The target is the type IV secretory pathway protease TraF from Bradyrhizobium.

Target sequence: MLASFAAGTPLVIYNASGSAPLGFYYLAQRLPGKGELAVLRPTPAIELLLVAHDIMPVPVPLLKQVAATPSEEVCRSKEPPGTISVNGQVLAEVQATDRAGRPLPAWDGCVHLVDGEYFLLQPHPFSFDSRYFGPILRCDILGVAFPIWTWNPDG

Starting antibody Fv, numbered sequentially along each chain: VH: EVQLVESGGGLVQPGRSLRLSCTTSGFTFSDSFFSWFRQAPGKGLEWVGFITIKTAGGTAEYAAFVKGRFTISRDDSRSIAYLQMTSLKPEDTAVYYCSRTDVRRRDDEYWGQGTLVTVSS VL: DILMTQTPLSLSVTPGQPASISCKSSQSVQYSSSYQYLYWYLQKPGQSPQLLIYEGSKRASGVPERFSGSGSGTDFTLKIRRVEAEDVGVYYCMQKSRGSATFGQGTKVEIK

Predicted starting complex, target first:
């Protein structure tokens, strides 16, 4: 992975994904804390999932909220409907298939986040986030997003 | 220290064009979104549109009532934002304001003093 | 189109007394529990508007603590705990939850 600390990192990004408000965000170049909106550079594996499930036609940065940080425990239940919990608190449900009936990635059990690991989880029920692709490494996080001019996704 | 000064307003006949300028100083122009608002005499505020920073595409968005007739642009080398108005109508009569938002500070919004545009025969 | 309705349209207040202004939208201006697309502005006599409250409840830079915003969804309130002479003017709510902004009609606040 070739991480950039150079001045080429964009100051403002645009979010076209409905899992967070659409529009323009300021990108602060620091690691996110719990509850903050992280800007993720998709790995090649995540890009393949986005294409395979018709989520994004082109590689763009993803905006996902940090639900867990290092030292926290994240668990995914085996039993339908699948759930994601952080330190024992259920935060989200997991879908078995996408809207076209294609299987989504599955895992079960618990993960103890180590230094440099972050678990990203949006409240949107169909968000493609860490509930499917697991923890995100620090090197794949571009920074924290703050809204400038954003809006609700249209129906 | 932060200043925005609108200019270019005046009396104009319906169907004509007018370009408003928002001349700025006291902040980093290239890190700012600019918005235009208007207020008809004795009436409330209306949003006209905004323009993003150049590194985010320099794109503009507009209110429905002016889309297609107005164009927002920016000249970063001169620290000026513009509102080009065409096909002016009497209902476009208003004081026009420019407004600045720093991309880093959502709590920081500055407005100019406004310039009056009167569209009348 | 989201219609923004303010009440009252006019308010006379004795100095030092509280004031409260309601803003109701025709559709929700909230994205989940985290985002409120609601803003409050004050236009003092003879001046341009100034931002008071952004994102429903957050005070803009330099805005005194006596101003507070609250509410969610379709119902929002601006409160001034103790009105001062400098607070006179017209107050507007504004929403931008659909990528374009619309304002309420304004509430004129005067000292009695």
């Amino acid at each position: 992975m070739l991480a950039s600390f150079a001045a080429g990192t964009p100051l403002v990004i645009y979010n076209a994904s409905g899992s967070a408000p659409l529009g323009f965000y300021y990108l602060a170049q620091r690691l996110p804390g719990k509850g903050e909106l992280a800007v993720l550079r998709p790995t090649p594996a995540i890009e393949l999932l986005l294409v395979a499930h018709d989520i994004m036609p082109v590689p763009v940065p993803l905006l996902k909220q940090v639900a867990a940080t290092p030292s926290e425990e994240v668990c995914r239940s085996k039993e339908p409907p699948g759930t994601i919990s952080v330190n024992g608190q259920v935060l989200a449900e997991v879908q078995a298939t996408d809207r076209a009936g294609r299987p989504l990635p599955a895992w079960d059990g618990c993960v103890h986040l180590v230094d440099g690991e972050y678990f990203l989880l949006q409240p949107h029920p169909f968000s493609f986030d860490s509930r499917y692709f697991g923890p995100i490494l620090r090197c794949d996080i571009l920074g924290v997003a703050f809204p400038i001019w954003t809006w609700n996704p249209d129906g | 220290e932060v200043q925005l000064v609108e200019s270019g307003g005046g009396l104009v006949q319906p169907g004509r064009s007018l370009r408003l300028s928002c001349t700025t100083s006291g902040f980093t122009f290239s890190d700012s979104f600019f918005s235009w608002f208007r207020q008809a005499p004795g009436k409330g505020l209306e949003w006209v549109g905004f323009i993003t920073i150049k590194t985010a595409g320099g794109t503009a968005e507009y209110a429905a009532f002016v889309k297609g007739r107005f164009t927002i642009s920016r000249d970063d080398s001169r620290s000026i934002a513009y509102l080009q108005m065409t096909s002016l109508k009497p209902e476009d009569t208003a004081v026009y304001y420019c407004s600045r938002t720093d991309v880093r500070r959502r709590d920081d919004e500055y407005w100019g003093q406004g310039t009056l545009v009167t569209v009348s025969s | 189109d989201i219609l923004m309705t303010q009440t009252p349209l006019s308010l006379s207040v004795t100095p030092g007394q509280p004031a409260s202004i309601s803003c109701k939208s025709s559709q929700s201006v909230q994205y989940s529990s985290s985002y409120q697309y609601l803003y409050w502005y004050l236009q003092k006599p003879g001046q341009s508007p100034q931002l008071l409250i952004y994102e429903g409840s957050k005070r803009a830079s330099g805005v005194p603590e006596r101003f507070s915003g609250s509410g969610s969804g379709t119902d929002f309130t601006l409160k001034i705990r103790r009105v001062e002479a400098e607070d006179v003017g017209v107050y507007y709510c504004m929403q931008k939850s659909r990528g374009s902004a619309t304002f309420g009609q304004g509430t004129k606040v005067e000292i009695k």

All structures and effects described here come from computation, not from experiment.

Round 1. With the starting design as the template, what comes of heavy Phe33Tyr, Phe50Pro and Arg104Gln plus light Tyr35Ala? Heavy Phe33 touches target Val12, Phe24 and Ile148; heavy Phe50, target Phe24 and Trp149; heavy Arg104, target Leu11 and Tyr26; and light Tyr35, target Pro21.

Prediction: A large loss, with no reliable placement of the antibody. Removing two contacting rings may contribute, but the edits cannot be judged separately.

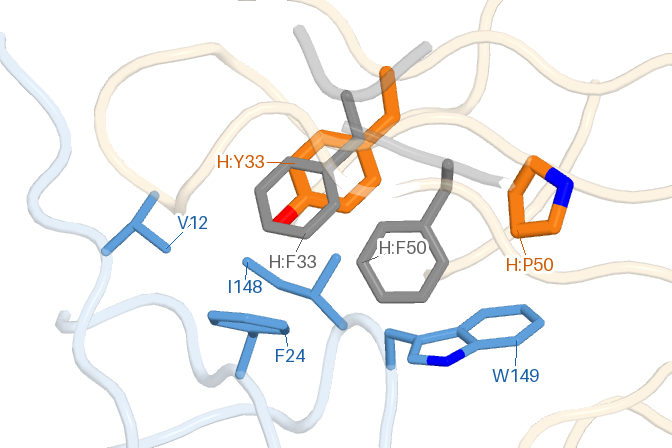
Heavy Phe33Tyr and Phe50Pro, old side chains gray and new ones orange, with target Val12, Phe24, Ile148 and Trp149 in blue. Only one of the repeated predictions is pictured each time, with dashes for its possible hydrogen bonds; the text counts only contacts that most of the models share.

Round 2. How do heavy Ala56Thr and Arg104Tyr fare alongside light Val29Leu and Ser97Leu? Heavy Ala56 meets target Val12, and heavy Arg104 meets target Leu11 and Tyr26. Light Val29 has no lasting contact, while light Ser97 shares a backbone-to-backbone hydrogen bond with target Asn152.

Prediction: The modelled interaction gets much weaker, and the pose is uncertain. Larger side chains could crowd the interface, though no single edit can be blamed.

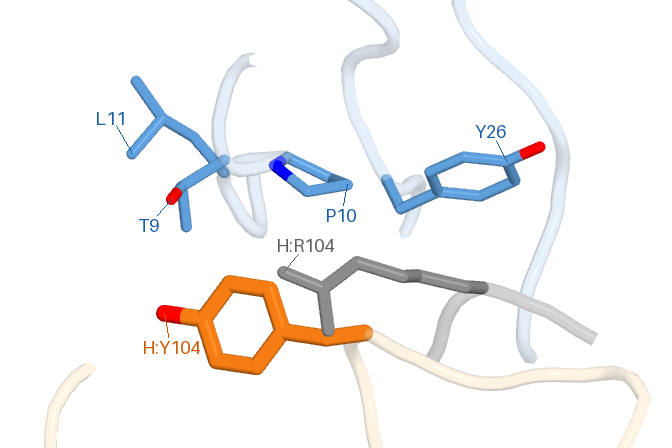
Heavy Arg104Tyr with target Thr9, Pro10, Leu11 and Tyr26.

Round 3. What follows from heavy Phe50Leu with light Ser32Leu, Lys96Asp and Gly99Lys? Heavy Phe50 rests on target Phe24 and Trp149, and light Lys96 on that same tryptophan. Light Gly99 grazes target Trp149 and Trp151, and light Ser32 has no regular partner.

Prediction: A gain, and all four edits enter the template. Light Leu32 reaches target Pro123 and His124. Light Lys99 lies against target Trp149 and Trp151, with a backbone hydrogen bond to the former, while light Asp96 only brushes that stretch. Heavy Leu50 touches target Trp149, now joined by heavy Phe33, Thr52 and Glu61, although heavy Trp47 lets go and some packing on target Leu11 and Val12 disappears. The new hydrophobic patch and the refitting around the tryptophan may both help.

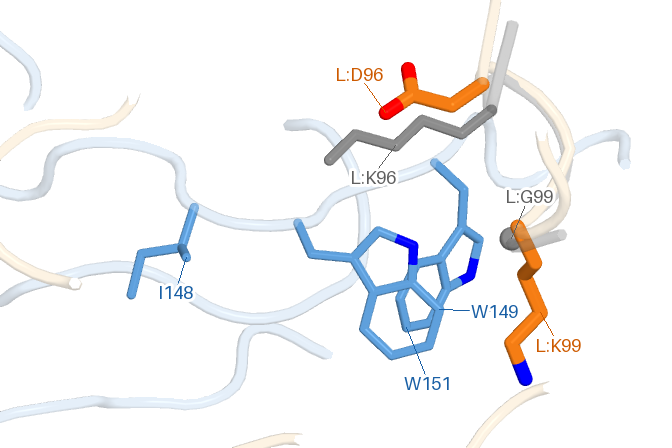
Light Lys96Asp and Gly99Lys with target Ile148, Trp149 and Trp151.

Round 4. What does heavy Leu50Phe do alone? It restores the original ring where leucine touches target Trp149.

Prediction: This variant is predicted to bind far more weakly and has no dependable pose. With the three light-chain edits present, the smaller, more flexible leucine apparently fits beside the tryptophan better.

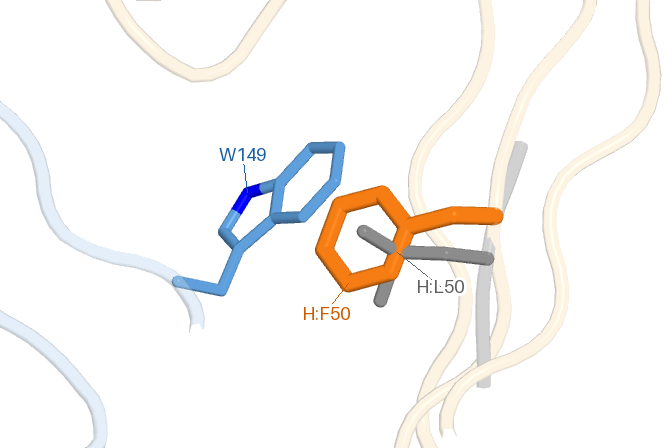
Heavy Leu50Phe beside target Trp149.

Round 5. What about light Tyr31Trp, Leu32Val, Asp96Glu and Arg98Val? Light Tyr31 hydrogen-bonds to the backbone of target Gly18 and lies against target Ala20, Pro21, Asn152 and Pro153. Light Leu32 meets target Pro123 and His124, light Asp96 skims target Trp149 through Trp151, and light Arg98 touches target Gly155.

Prediction: Predicted affinity is much lower, and the new contacts cannot be assigned. Losing the tyrosine hydroxyl or shortening the leucine might be responsible, but neither is isolated here.

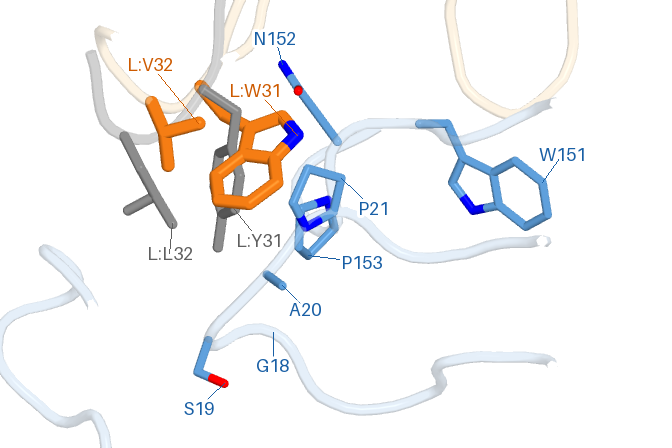
Light Tyr31Trp and Leu32Val overlaid on the template's pose, with target Gly18 through Pro21 and Trp151 through Pro153.

Round 6. Does light Leu32Ile make a difference? The leucine sits against target Pro123 and His124.

Prediction: The predicted loss is large. Isoleucine keeps target His124 but not Pro123. Light Lys99 loses its hydrogen bond to target Trp149, while light Tyr37 gains one to target Thr150. Branching nearer the backbone probably changes the fit, even though the two side chains are the same size.

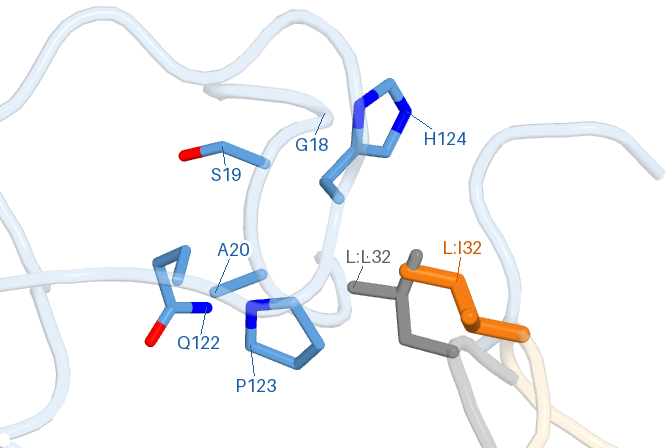
Light Leu32Ile with target Gly18 through Ala20 and Gln122 through His124.

Round 7. What is the effect of light Tyr37Ile? The tyrosine contacts target Pro21, Thr150 and Trp151.

Prediction: The design is predicted to bind much worse, with no trustworthy pose. A short, branched side chain likely cannot span the surface that a flat ring covers.

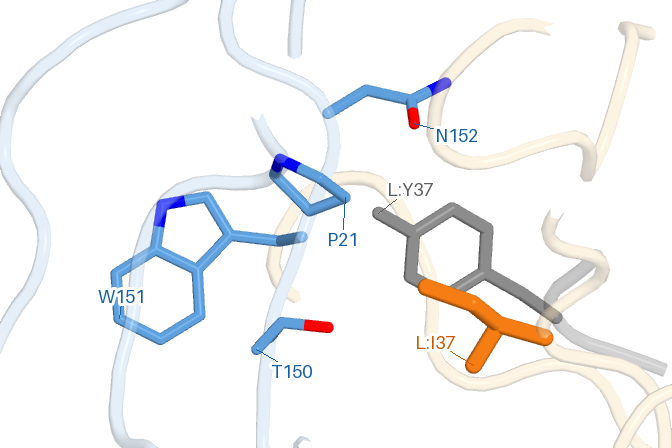
Light Tyr37Ile overlaid on the template's pose, with target Pro21, Thr150, Trp151 and Asn152.

Round 8. How does light Ser97Asn play out? The serine's backbone hydrogen-bonds to that of target Asn152.

Prediction: The modelled interaction becomes far weaker, and its geometry is unresolved. Asparagine has the same backbone groups, so its extra bulk may be what keeps the chains from approaching closely.

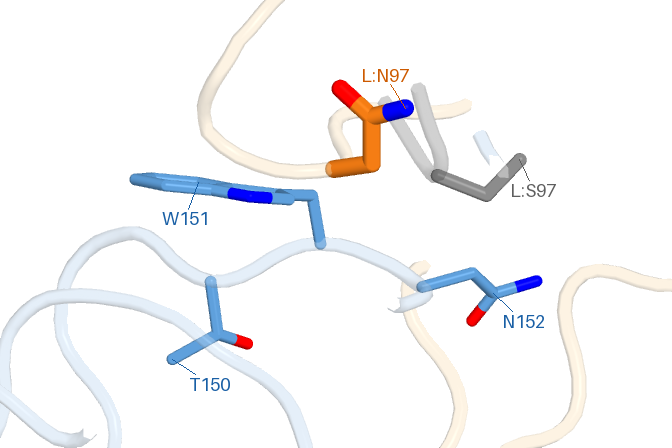
Light Ser97Asn overlaid on the template's pose, with target Thr150, Trp151 and Asn152.

Round 9. What happens with heavy Leu50Trp? The leucine's partner is target Trp149.

Prediction: A steep loss, without a convincing pose. Both phenylalanine and tryptophan fare poorly in this template, suggesting too little room for an aromatic ring.

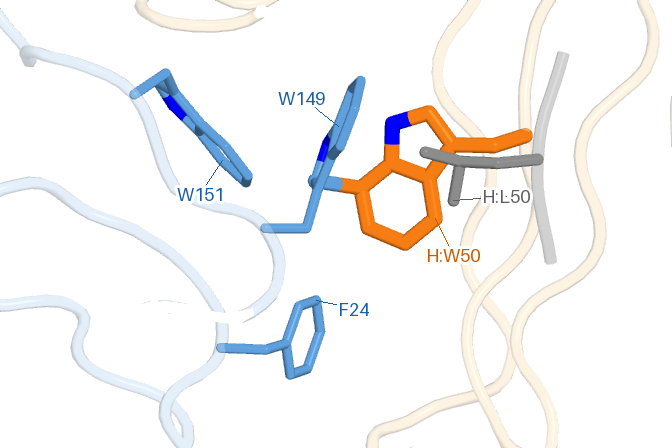
Heavy Leu50Trp with target Phe24, Trp149 and Trp151.

Round 10. What does light Tyr37Phe change? It takes the hydroxyl off the ring that contacts target Pro21, Thr150 and Trp151.

Prediction: The design is predicted to bind more tightly and becomes the template. Phenylalanine keeps those partners and adds target Asn152, while light Tyr31 settles against target Gly18. The starting design's hydrogen bond from light Tyr37 to target Thr150 was already absent, so the edit may remove a poorly satisfied polar group while preserving the ring that isoleucine lacks.

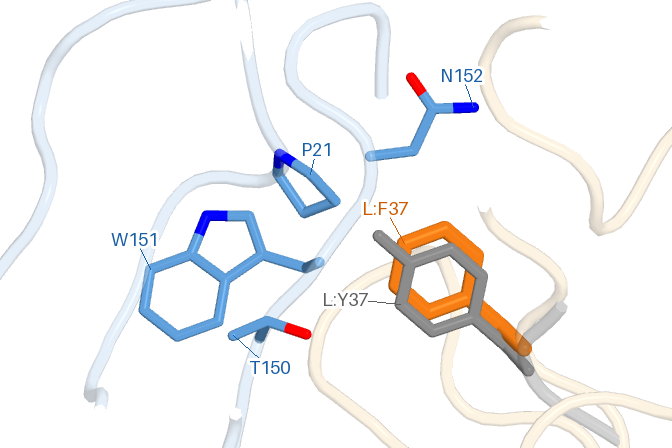
Light Tyr37Phe with target Pro21, Thr150, Trp151 and Asn152.

Round 11. Where do heavy Thr52Ser, Ile53Asn and Arg106Gln plus light Asp96Pro lead? Heavy Thr52 touches target Phe24 and Trp149, and heavy Ile53 touches target Val12. Heavy Arg106 only grazes target Pro147 and Ile148, as light Asp96 does target Trp149 through Trp151.

Prediction: Predicted affinity is far lower. Heavy Gln106 rests on target Pro147, but heavy Ser52 has no lasting contact and heavy Asn53 scarcely reaches target Val12. Light Pro96 brushes target Thr150 and Trp151. Light Ser97 loses its hydrogen bond, and light-chain packing on target Ala20 and Gly155 disappears. Reduced hydrophobic surface and a loop constrained by proline are both plausible causes.

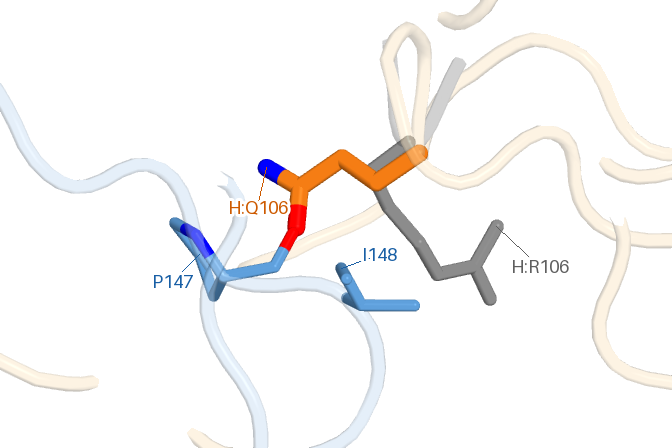
Heavy Arg106Gln with target Pro147 and Ile148.

Round 12. How does the interface respond to heavy Phe33Pro? The ring lies against target Phe24, Ile148 and Trp149.

Prediction: A large loss. Proline just skims target Ile148, heavy Thr52 leaves target Phe24, and heavy Ile53 and Val103 leave target Val12, though Val103 picks up target Tyr26. The ring seems to support its neighbors' packing as well as its own.

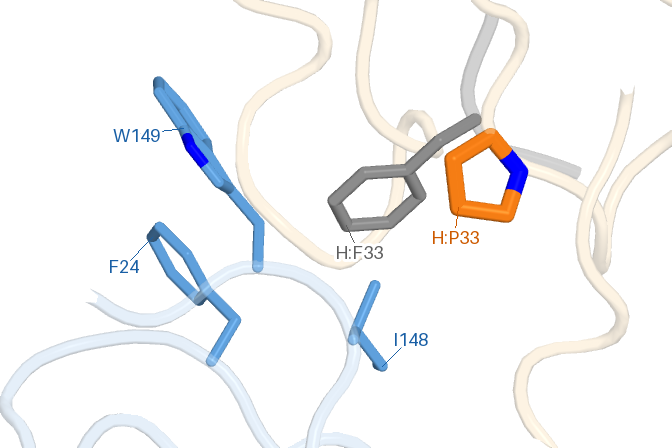
Heavy Phe33Pro with target Phe24, Ile148 and Trp149.

Round 13. What results from heavy Asp31Glu? In the template, the aspartate touches target Pro10.

Prediction: Predicted affinity is higher, and the edit joins the template. Glutamate contacts target Leu11 instead, while light Tyr31 loses its packing on target Gly18 but keeps the hydrogen bond. Since the charge is unchanged, the reach of the extra methylene is the likely benefit.

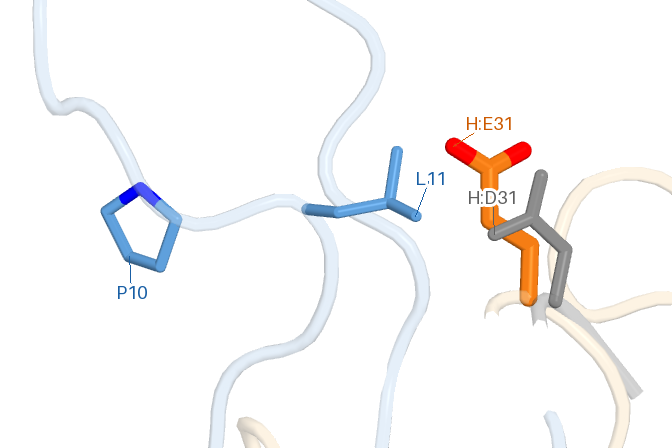
Heavy Asp31Glu with target Pro10 and Leu11.

Round 14. What does heavy Phe33Met bring? A flexible hydrophobic chain replaces the ring that meets target Phe24, Ile148 and Trp149.

Prediction: The modelled interaction gets much weaker. The antibody shifts, and methionine makes only glancing contact with target Ile148 and Trp149. Heavy Glu31 and Val103 part from target Leu11, and the valine also from target Val12. Together with the proline result, this suggests that the site needs a broad, rigid ring rather than hydrophobicity alone.

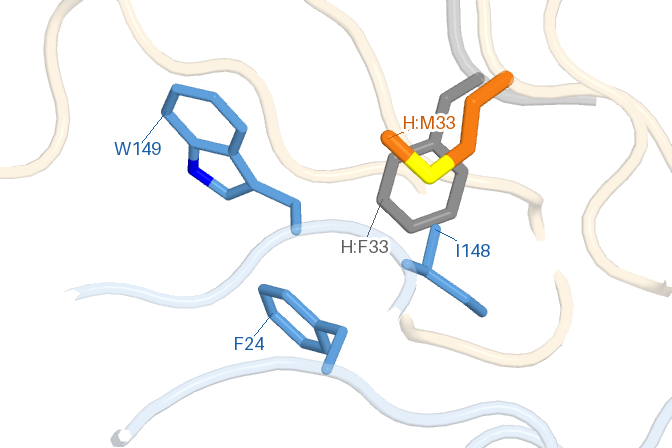
Heavy Phe33Met with target Phe24, Ile148 and Trp149.

The best design is the template from round 13, carrying heavy Asp31Glu and Phe50Leu with light Ser32Leu, Tyr37Phe, Lys96Asp and Gly99Lys. It is predicted to bind far better than the start, and its interface is modelled with confidence.

Final sequence: VH: EVQLVESGGGLVQPGRSLRLSCTTSGFTFSESFFSWFRQAPGKGLEWVGLITIKTAGGTAEYAAFVKGRFTISRDDSRSIAYLQMTSLKPEDTAVYYCSRTDVRRRDDEYWGQGTLVTVSS VL: DILMTQTPLSLSVTPGQPASISCKSSQSVQYLSSYQFLYWYLQKPGQSPQLLIYEGSKRASGVPERFSGSGSGTDFTLKIRRVEAEDVGVYYCMQDSRKSATFGQGTKVEIK

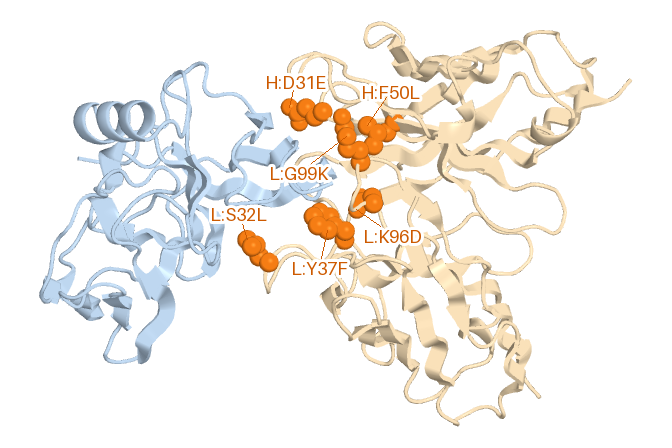
The final complex, with the target pale blue, the binder pale orange and side chains that differ from the start as orange spheres.

The predictions favor a binder that fits closely around target Ile148 through Asn152 and the nearby Phe24 and Pro21. On the heavy chain, that means phenylalanine at 33, leucine at 50 beside target Trp149, and glutamate at 31 to reach target Leu11. On the light chain, they favor leucine at 32 against target Pro123 and His124, phenylalanine at 37, and a small serine at 97 where the backbones pair. Light Tyr31 and Lys99 supply hydrogen bonds and packing, though neither is tested alone.

The changes to avoid in this setting are aromatic bulk at heavy 50, loss of the ring at heavy 33 or light 37, isoleucine at light 32 and asparagine at light 97. In these predictions, a hydrophobic side chain also needs the shape that matches its site.